# Fitting a helical minibinder to a fungal DUF6699 domain

The surface this binder covers is a patchwork of loops, strands and stretches of helix, with aromatic rings and prolines set among arginines. It belongs to a DUF6699 domain-containing protein from the Strophariaceae, and the minibinder is 66 residues long.

Target sequence: MTELIINPLLAYSQHDLAPQSLGGPFPCPIVWDMRRPTEYVHYIGSGQPLTFADLAQLATQPLRESLEITCGFFPGDWPIKITRPAGITVTDVLEAICASMLRRISHAEWNALSEREQGRIKKEFDARWQAADDGGECRQNGVLRKDCLLQHTLFGGLSVYPGMQDKLILSVRRAR

Starting binder: MTEEELKEIVEELMEEFKENPDEFTNPFDIMDYLEKKFSPIDLEQISHYMQVHGNIREIVAINNSR

The two are predicted to dock like this:
Amino acid sequence: MTELIINPLLAYSQHDLAPQSLGGPFPCPIVWDMRRPTEYVHYIGSGQPLTFADLAQLATQPLRESLEITCGFFPGDWPIKITRPAGITVTDVLEAICASMLRRISHAEWNALSEREQGRIKKEFDARWQAADDGGECRQNGVLRKDCLLQHTLFGGLSVYPGMQDKLILSVRRAR
Amino acid sequence: MTEEELKEIVEELMEEFKENPDEFTNPFDIMDYLEKKFSPIDLEQISHYMQVHGNIREIVAINNSR
Repeated sequence: MTELIINPLLAYSQHDLAPQSLGGPFPCPIVWDMRRPTEYVHYIGSGQPLTFADLAQLATQPLRESLEITCGFFPGDWPIKITRPAGITVTDVLEAICASMLRRISHAEWNALSEREQGRIKKEFDARWQAADDGGECRQNGVLRKDCLLQHTLFGGLSVYPGMQDKLILSVRRAR
Repeated sequence: MTEEELKEIVEELMEEFKENPDEFTNPFDIMDYLEKKFSPIDLEQISHYMQVHGNIREIVAINNSR
């Protein structure tokens, strides 16, 4: 049974990610508001974007051709599934998360939410389309998965799901 | 915090959330409460523990089934 090790760039870790002089522990070495494109991923501290070489690294060791990422802050069990026959890379993970954030939620998924959840998510949705240059189109496209995170949209690192080697858990942190 | 301290804290939190099912029906009310109760460093550890161990989904499911 091979232990799955997540690439340090993506891993939630207590490893020395940032010096104390930067205002406290940061659970992973990258900063990313997952509502934004992956080009906005940058190193904590230096602020430099990830290099092409960084992005080309394998996401895990041993490599995996298939991974599933879940997030406990999504109101549903909305897995982010990644398939790459040559081995899933850091960029594959970041792009899959980004793409998942942009998915519409279905009417069935919406109707399964409590009234309180719907109200909070609608507030995020309304703020988004009212601020958008193409607001009418954004409004017509409806609620996206990212609206359901209610400002908890900072990438907080990946962890291995207890007892399941192909399943990763995305931790999230509050933006603002 | 040690893992044992985190486990004990989270167990106590879960009981508190279950005892107040009308207040803790979604992850964000849970997080608002935690942000008021804990320092930023402790919040980070507790939030991560609860996300990884499925505690957030568990309490939301429990409190919405009543």

Every structure and outcome here comes from a prediction model's assessment of the interface, and none is measured. Each trial applies edits to the baseline, the best binder so far.

## Helix 3 and the target's strands

What does E44Y do to helix 3? It is predicted to be advantageous. The glutamate lies against the target's P27 and forms a salt bridge with its R173, whereas tyrosine rests on the target's Y12 and S159. Aromatic packing may repay the lost charge pair. E44Y enters the baseline.

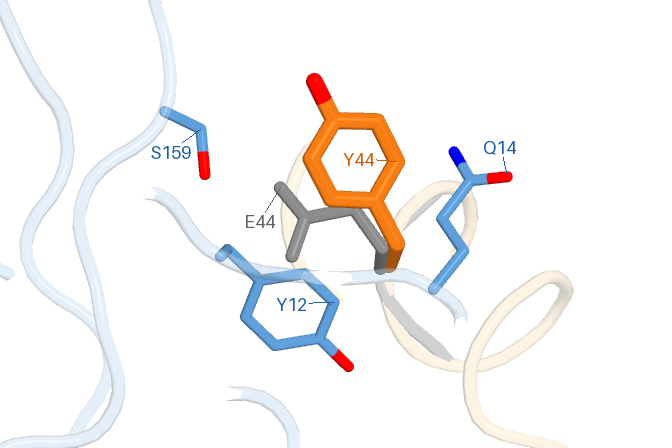
E44Y near target Y12, Q14 and S159, with the old side chain gray, the new one orange and target residues blue. Dashes in these pictures mark polar contacts in a single prediction; some don't hold up in repeat predictions, and the text doesn't count them.

How do I41S and Q51W fare together on that helix? They are predicted to be severely damaging. In the baseline, I41 grazes the target's Q14, while Q51 nestles against target G72 and F73 and hydrogen bonds to the G72 backbone. The edited binder cannot be placed reliably, so contacts offer no explanation.

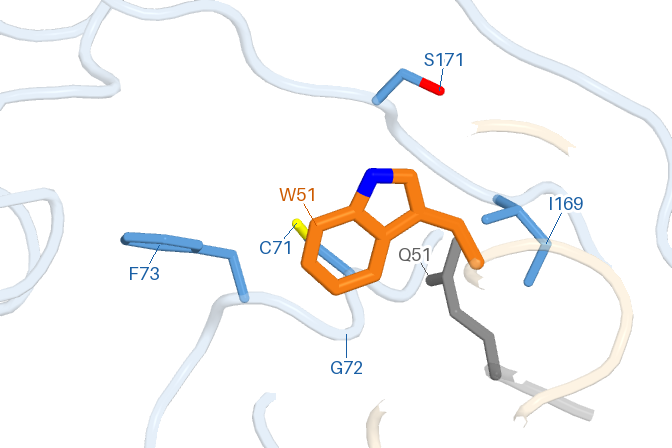
Q51W with target C71, G72, F73, I169 and S171.

What about H48R with Q51D? This pair is predicted to be damaging. Arginine reaches the target's V160 backbone but gives up histidine's hydrogen bond to target S159 and its packing there and on I169. Aspartate keeps the bond to target G72 without glutamine's packing. Either loss of fit could be responsible.

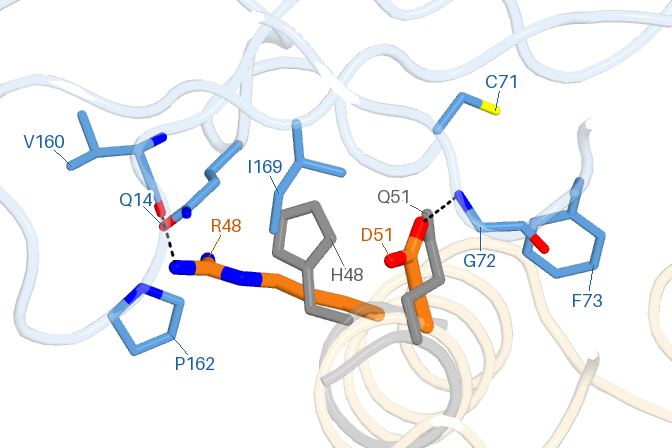
Q51D and H48R with target Q14, G72, F73, V160 and I169.

## Across the binder's helices

Can helix 2 take M31Y alongside Q51W? The combination is predicted to be very damaging. Tyrosine keeps methionine's partners, target F73 and H152, but tryptophan only skims target G72. The binder shifts, and its R57 loses hydrogen bonds to the target's F74 and G76 backbone. Both trials containing Q51W fare badly, which suggests the ring is too bulky, though neither isolates it.

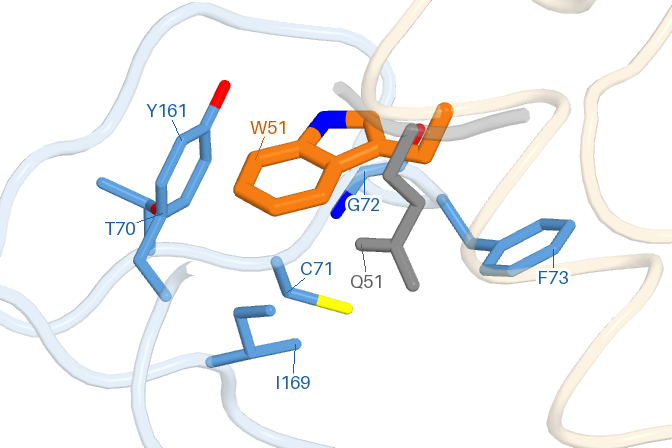
Q51W with target G72, F73, Y161 and I169.

What follows from Y44S plus N64V, in helix 4? Together they are predicted to be damaging. Little serine cannot reproduce tyrosine's packing on target Y12 and S159, and valine has no polar group to keep asparagine's hydrogen bond to target S114. The binder also moves, and the cost cannot be divided between the edits.

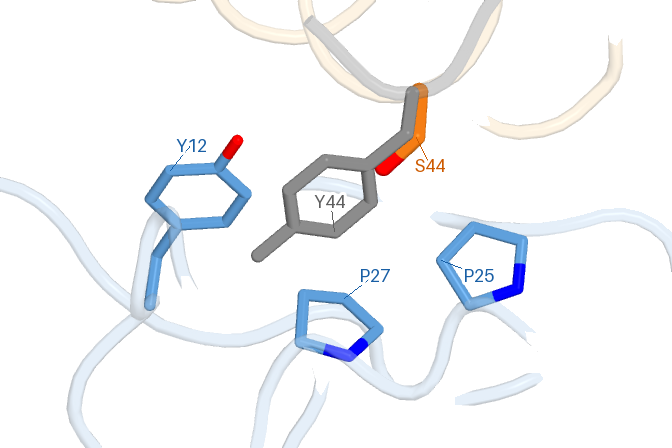
Y44S with target Y12, P25 and P27.

How does the binder respond to F28Y with P40A? The change is predicted to be damaging. F28, in helix 2, sits among target F73, L149, H152 and V172. Tyrosine keeps F73, turns toward neighbors including target E117 and R120, and hydrogen bonds to the target's C148 backbone. On helix 3, alanine loosens proline's contact with target P25. The repositioned binder also loses its Q51 bond to target G72, so the new hydrogen bond may not cover the losses.

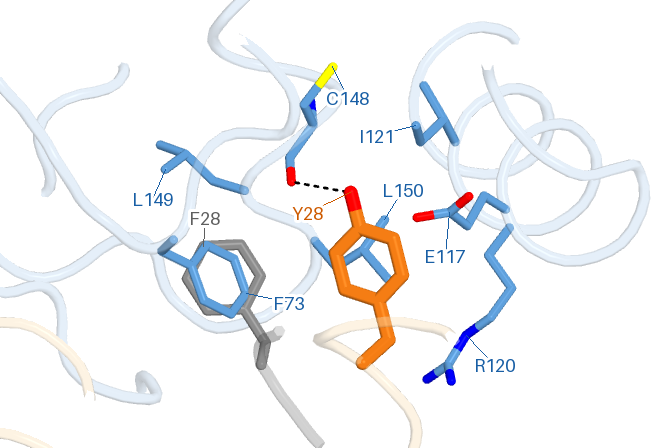
F28Y with target F73, E117, R120, C148 and L150.

Does D29N, in helix 2, matter? It is predicted to be highly damaging. Aspartate forms a salt bridge with the target's R120, which asparagine scarcely reaches. Since the side chains are nearly the same size, the missing charge is the likely cause.

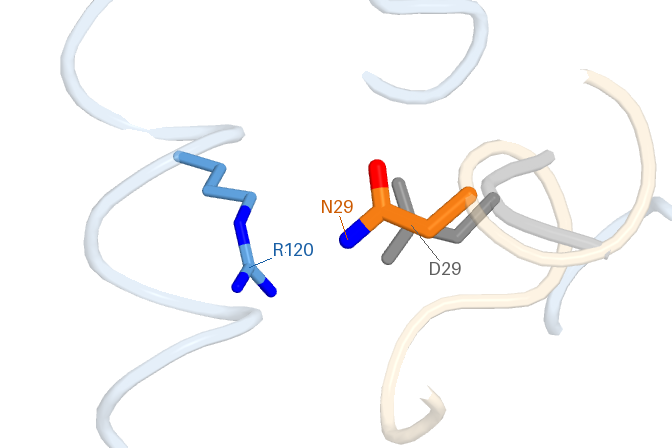
D29N beside target R120.

And Q51T on its own? It is predicted to be damaging. Threonine touches target G72 and I169, but loses the F73 contact and the hydrogen bond to the G72 backbone. Glutamine's length and amide tip appear to suit this spot.

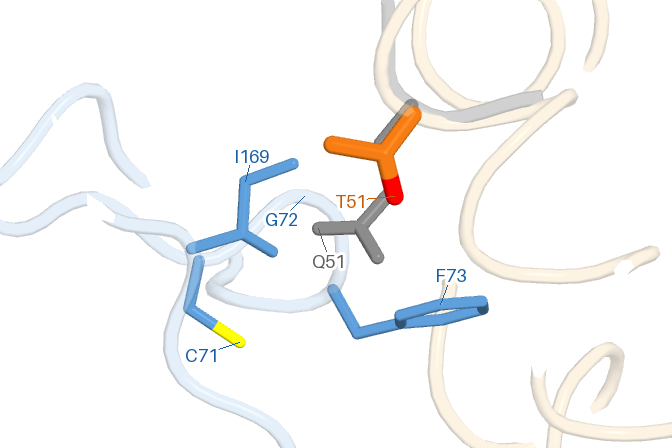
Q51T with target C71, G72, F73 and I169.

What happens when D32P accompanies I41F? The pair is predicted to be severely damaging. Phenylalanine finds target P25, but proline surrenders aspartate's hydrogen bond to target H152 and salt bridge with target R174. Proline also lacks the backbone NH that helix 2 would use, making it the likelier culprit, although it is not tried alone.

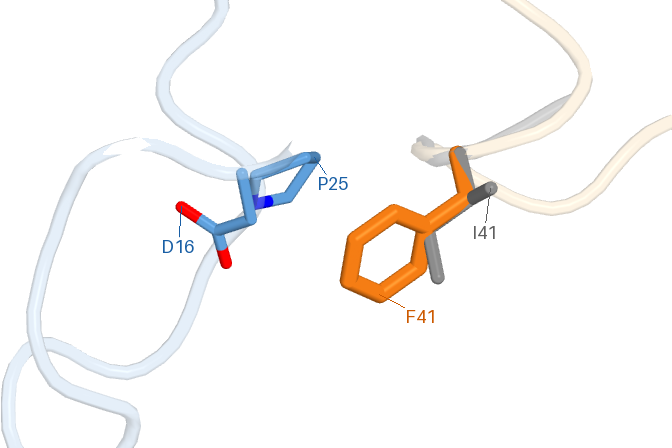
I41F with target D16 and P25.

Is there room for I41E? It is predicted to be damaging. Isoleucine brushes target Q14 and glutamate brushes target P25, so direct contacts explain little. The binder does shift, drawing its F28 away from target H152 and V172.

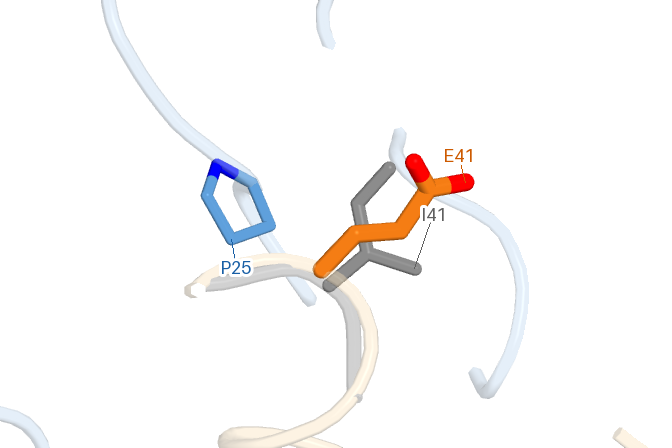
I41E beside target P25.

## Helix 2 and the loop before it

What does F28E bring? It is predicted to be strongly advantageous. Glutamate leaves phenylalanine's largely hydrophobic nook to lie along target L150 and Q151. It hydrogen bonds to the target's Q151 and H152 backbone and H152 side chain, and forms a salt bridge with target R174. Backbone NH groups and an arginine are natural partners for a carboxylate, which probably explains the gain. The binder resettles, pairing its D22 with target R116 and releasing the Q51 bond to target G72. F28E joins the baseline.

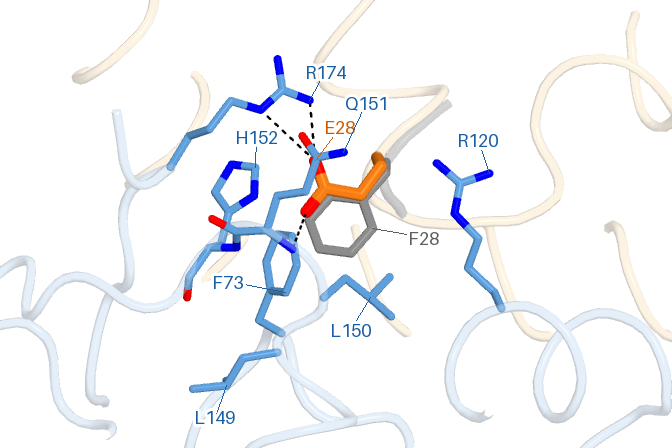
F28E with target F73, L150, Q151, H152 and R174.

How does the loop edit T25I combine with Y44E? The pair is predicted to be advantageous. Isoleucine, like threonine, leans on target R116, perhaps better suiting its hydrocarbon stem. By now Y44 hydrogen bonds to the target's backbone from Q14 to D16, and glutamate trades this for the original salt bridge with target R173. Either edit could supply the gain, or the preference at 44 may depend on how the binder sits. Both are carried forward.

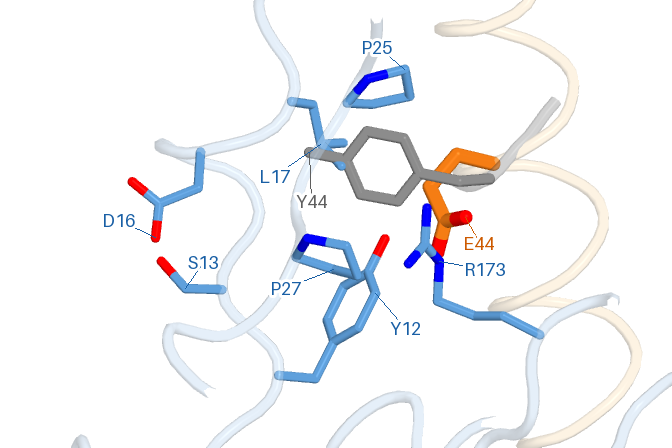
Y44E with target Y12, D16, P25, P27 and R173.

What if the binder takes P21W in the loop and P27D in helix 2? This is predicted to be very damaging. P21 just reaches target R116, and tryptophan finds no lasting partner. The binder's P27 fits against target F73 and L150, while aspartate keeps only F73. A charge on that greasy patch, or the loss of the prolines' rigidity, could account for the drop.

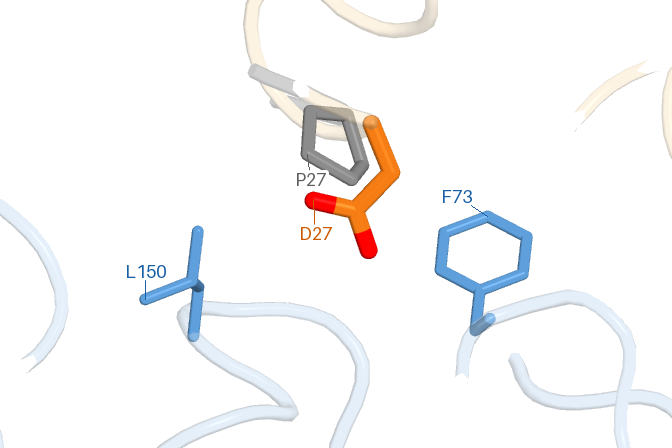
Binder edit P27D with target F73 and L150.

## The rim of the interface

Can the start of helix 3 accept P40A with I41W? They are predicted to be tolerated, with essentially no change. Alanine settles against target P25, and tryptophan exchanges isoleucine's contact with target L17 for H15, D16 and P25. This edge seems to have room for bulk without rewarding it, and the baseline stays.

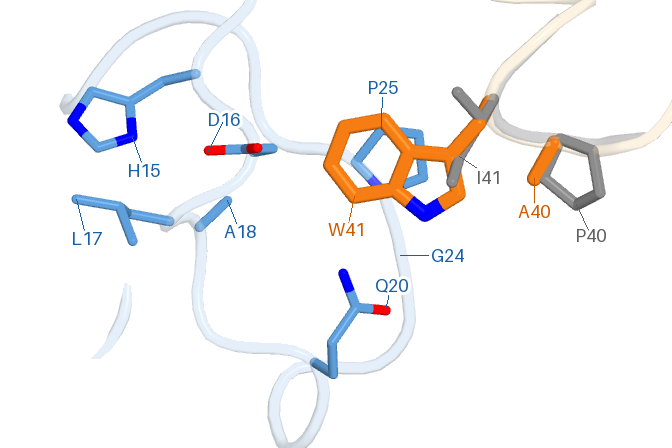
I41W and P40A with target H15, D16, L17 and P25.

What does N26R do in the loop? It is predicted to be highly damaging. Asparagine tucks against target R120 and L150, whereas arginine reaches out to form a salt bridge with target E117 and a hydrogen bond to the target's C148 backbone. The binder's P27 loses target L150, and its R57 loses target F74 and P75. The new bonds apparently cannot repay the disturbed fit.

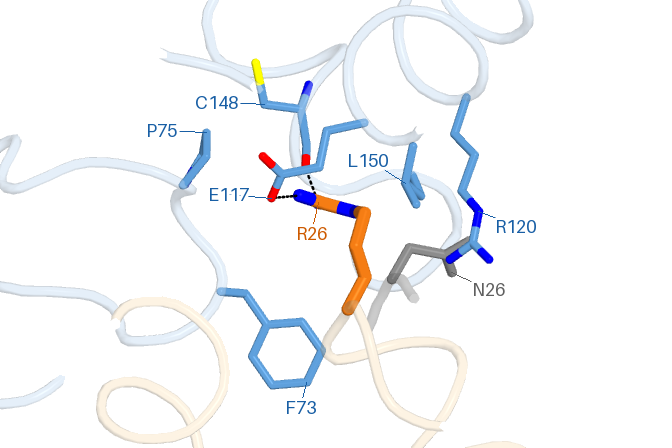
N26R with target E117, R120, C148 and L150.

How about E44I? It is predicted to be tolerated, leaving the design about level. Isoleucine keeps target P25 and P27 and adds Y12, but cannot pair with target R173. Packing seems able to stand in for charge here. The baseline keeps glutamate.

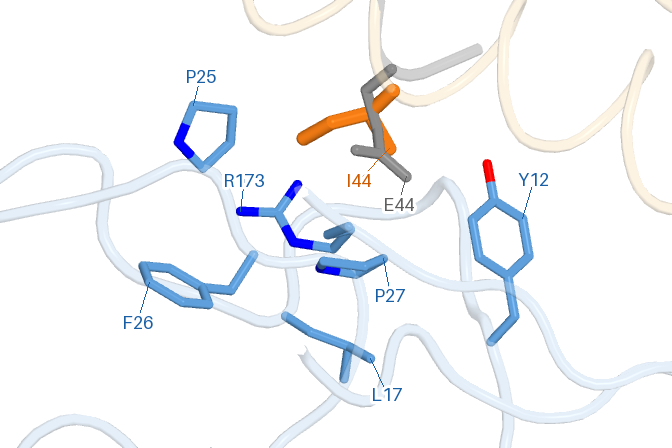
E44I with target Y12, P25, P27 and R173.

## Beside the target's H152

What comes of M31E? It is predicted to be severely damaging. Methionine spans target F73 and H152, while glutamate hydrogen bonds to H152 and abandons F73. The binder's E28 also loses its salt bridge with target R174, perhaps because neighboring acids compete for the same site.

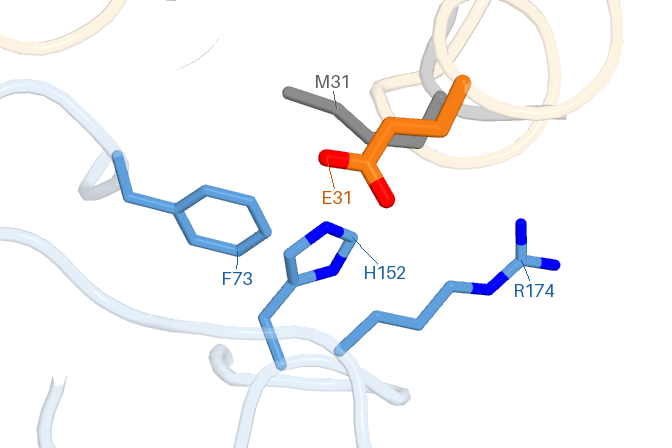
M31E with target F73, H152 and R174.

## What this target wants

The best design carries T25I and F28E, with position 44 back at glutamate. Its modelled interface is confident, and it is predicted to be far better than the start.

Best binder: MTEEELKEIVEELMEEFKENPDEFINPEDIMDYLEKKFSPIDLEQISHYMQVHGNIREIVAINNSR

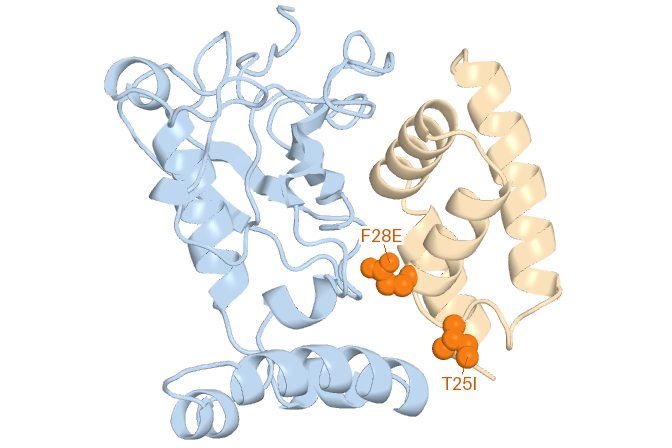
The final complex, with the target pale blue, the binder pale orange and side chains that differ from the start as orange spheres.

The predictions favor acids facing the target's arginines. Above all, that means glutamate at binder position 28, by target Q151, H152 and R174, with D32 and E35 also reaching R174. D29 is worth keeping too, though its importance is shown only before F28E repositions the binder.

They also favor nonpolar P27 and M31 against target F73, compact N26 by target L150, and a long, slim, polar Q51. The binder's H48, R57 and N64 add hydrogen bonds, though none is tested alone. Position 44 is more permissive, accepting glutamate, isoleucine or, in the earlier arrangement, tyrosine.

The predictions argue against an acid at 31 or 41, arginine at 26 and threonine at 51. Paired edits also cast suspicion on aspartate at 27, proline at 32 and tryptophan at 51. A new hydrogen bond or salt bridge seems to help only when the surrounding fit can accommodate it.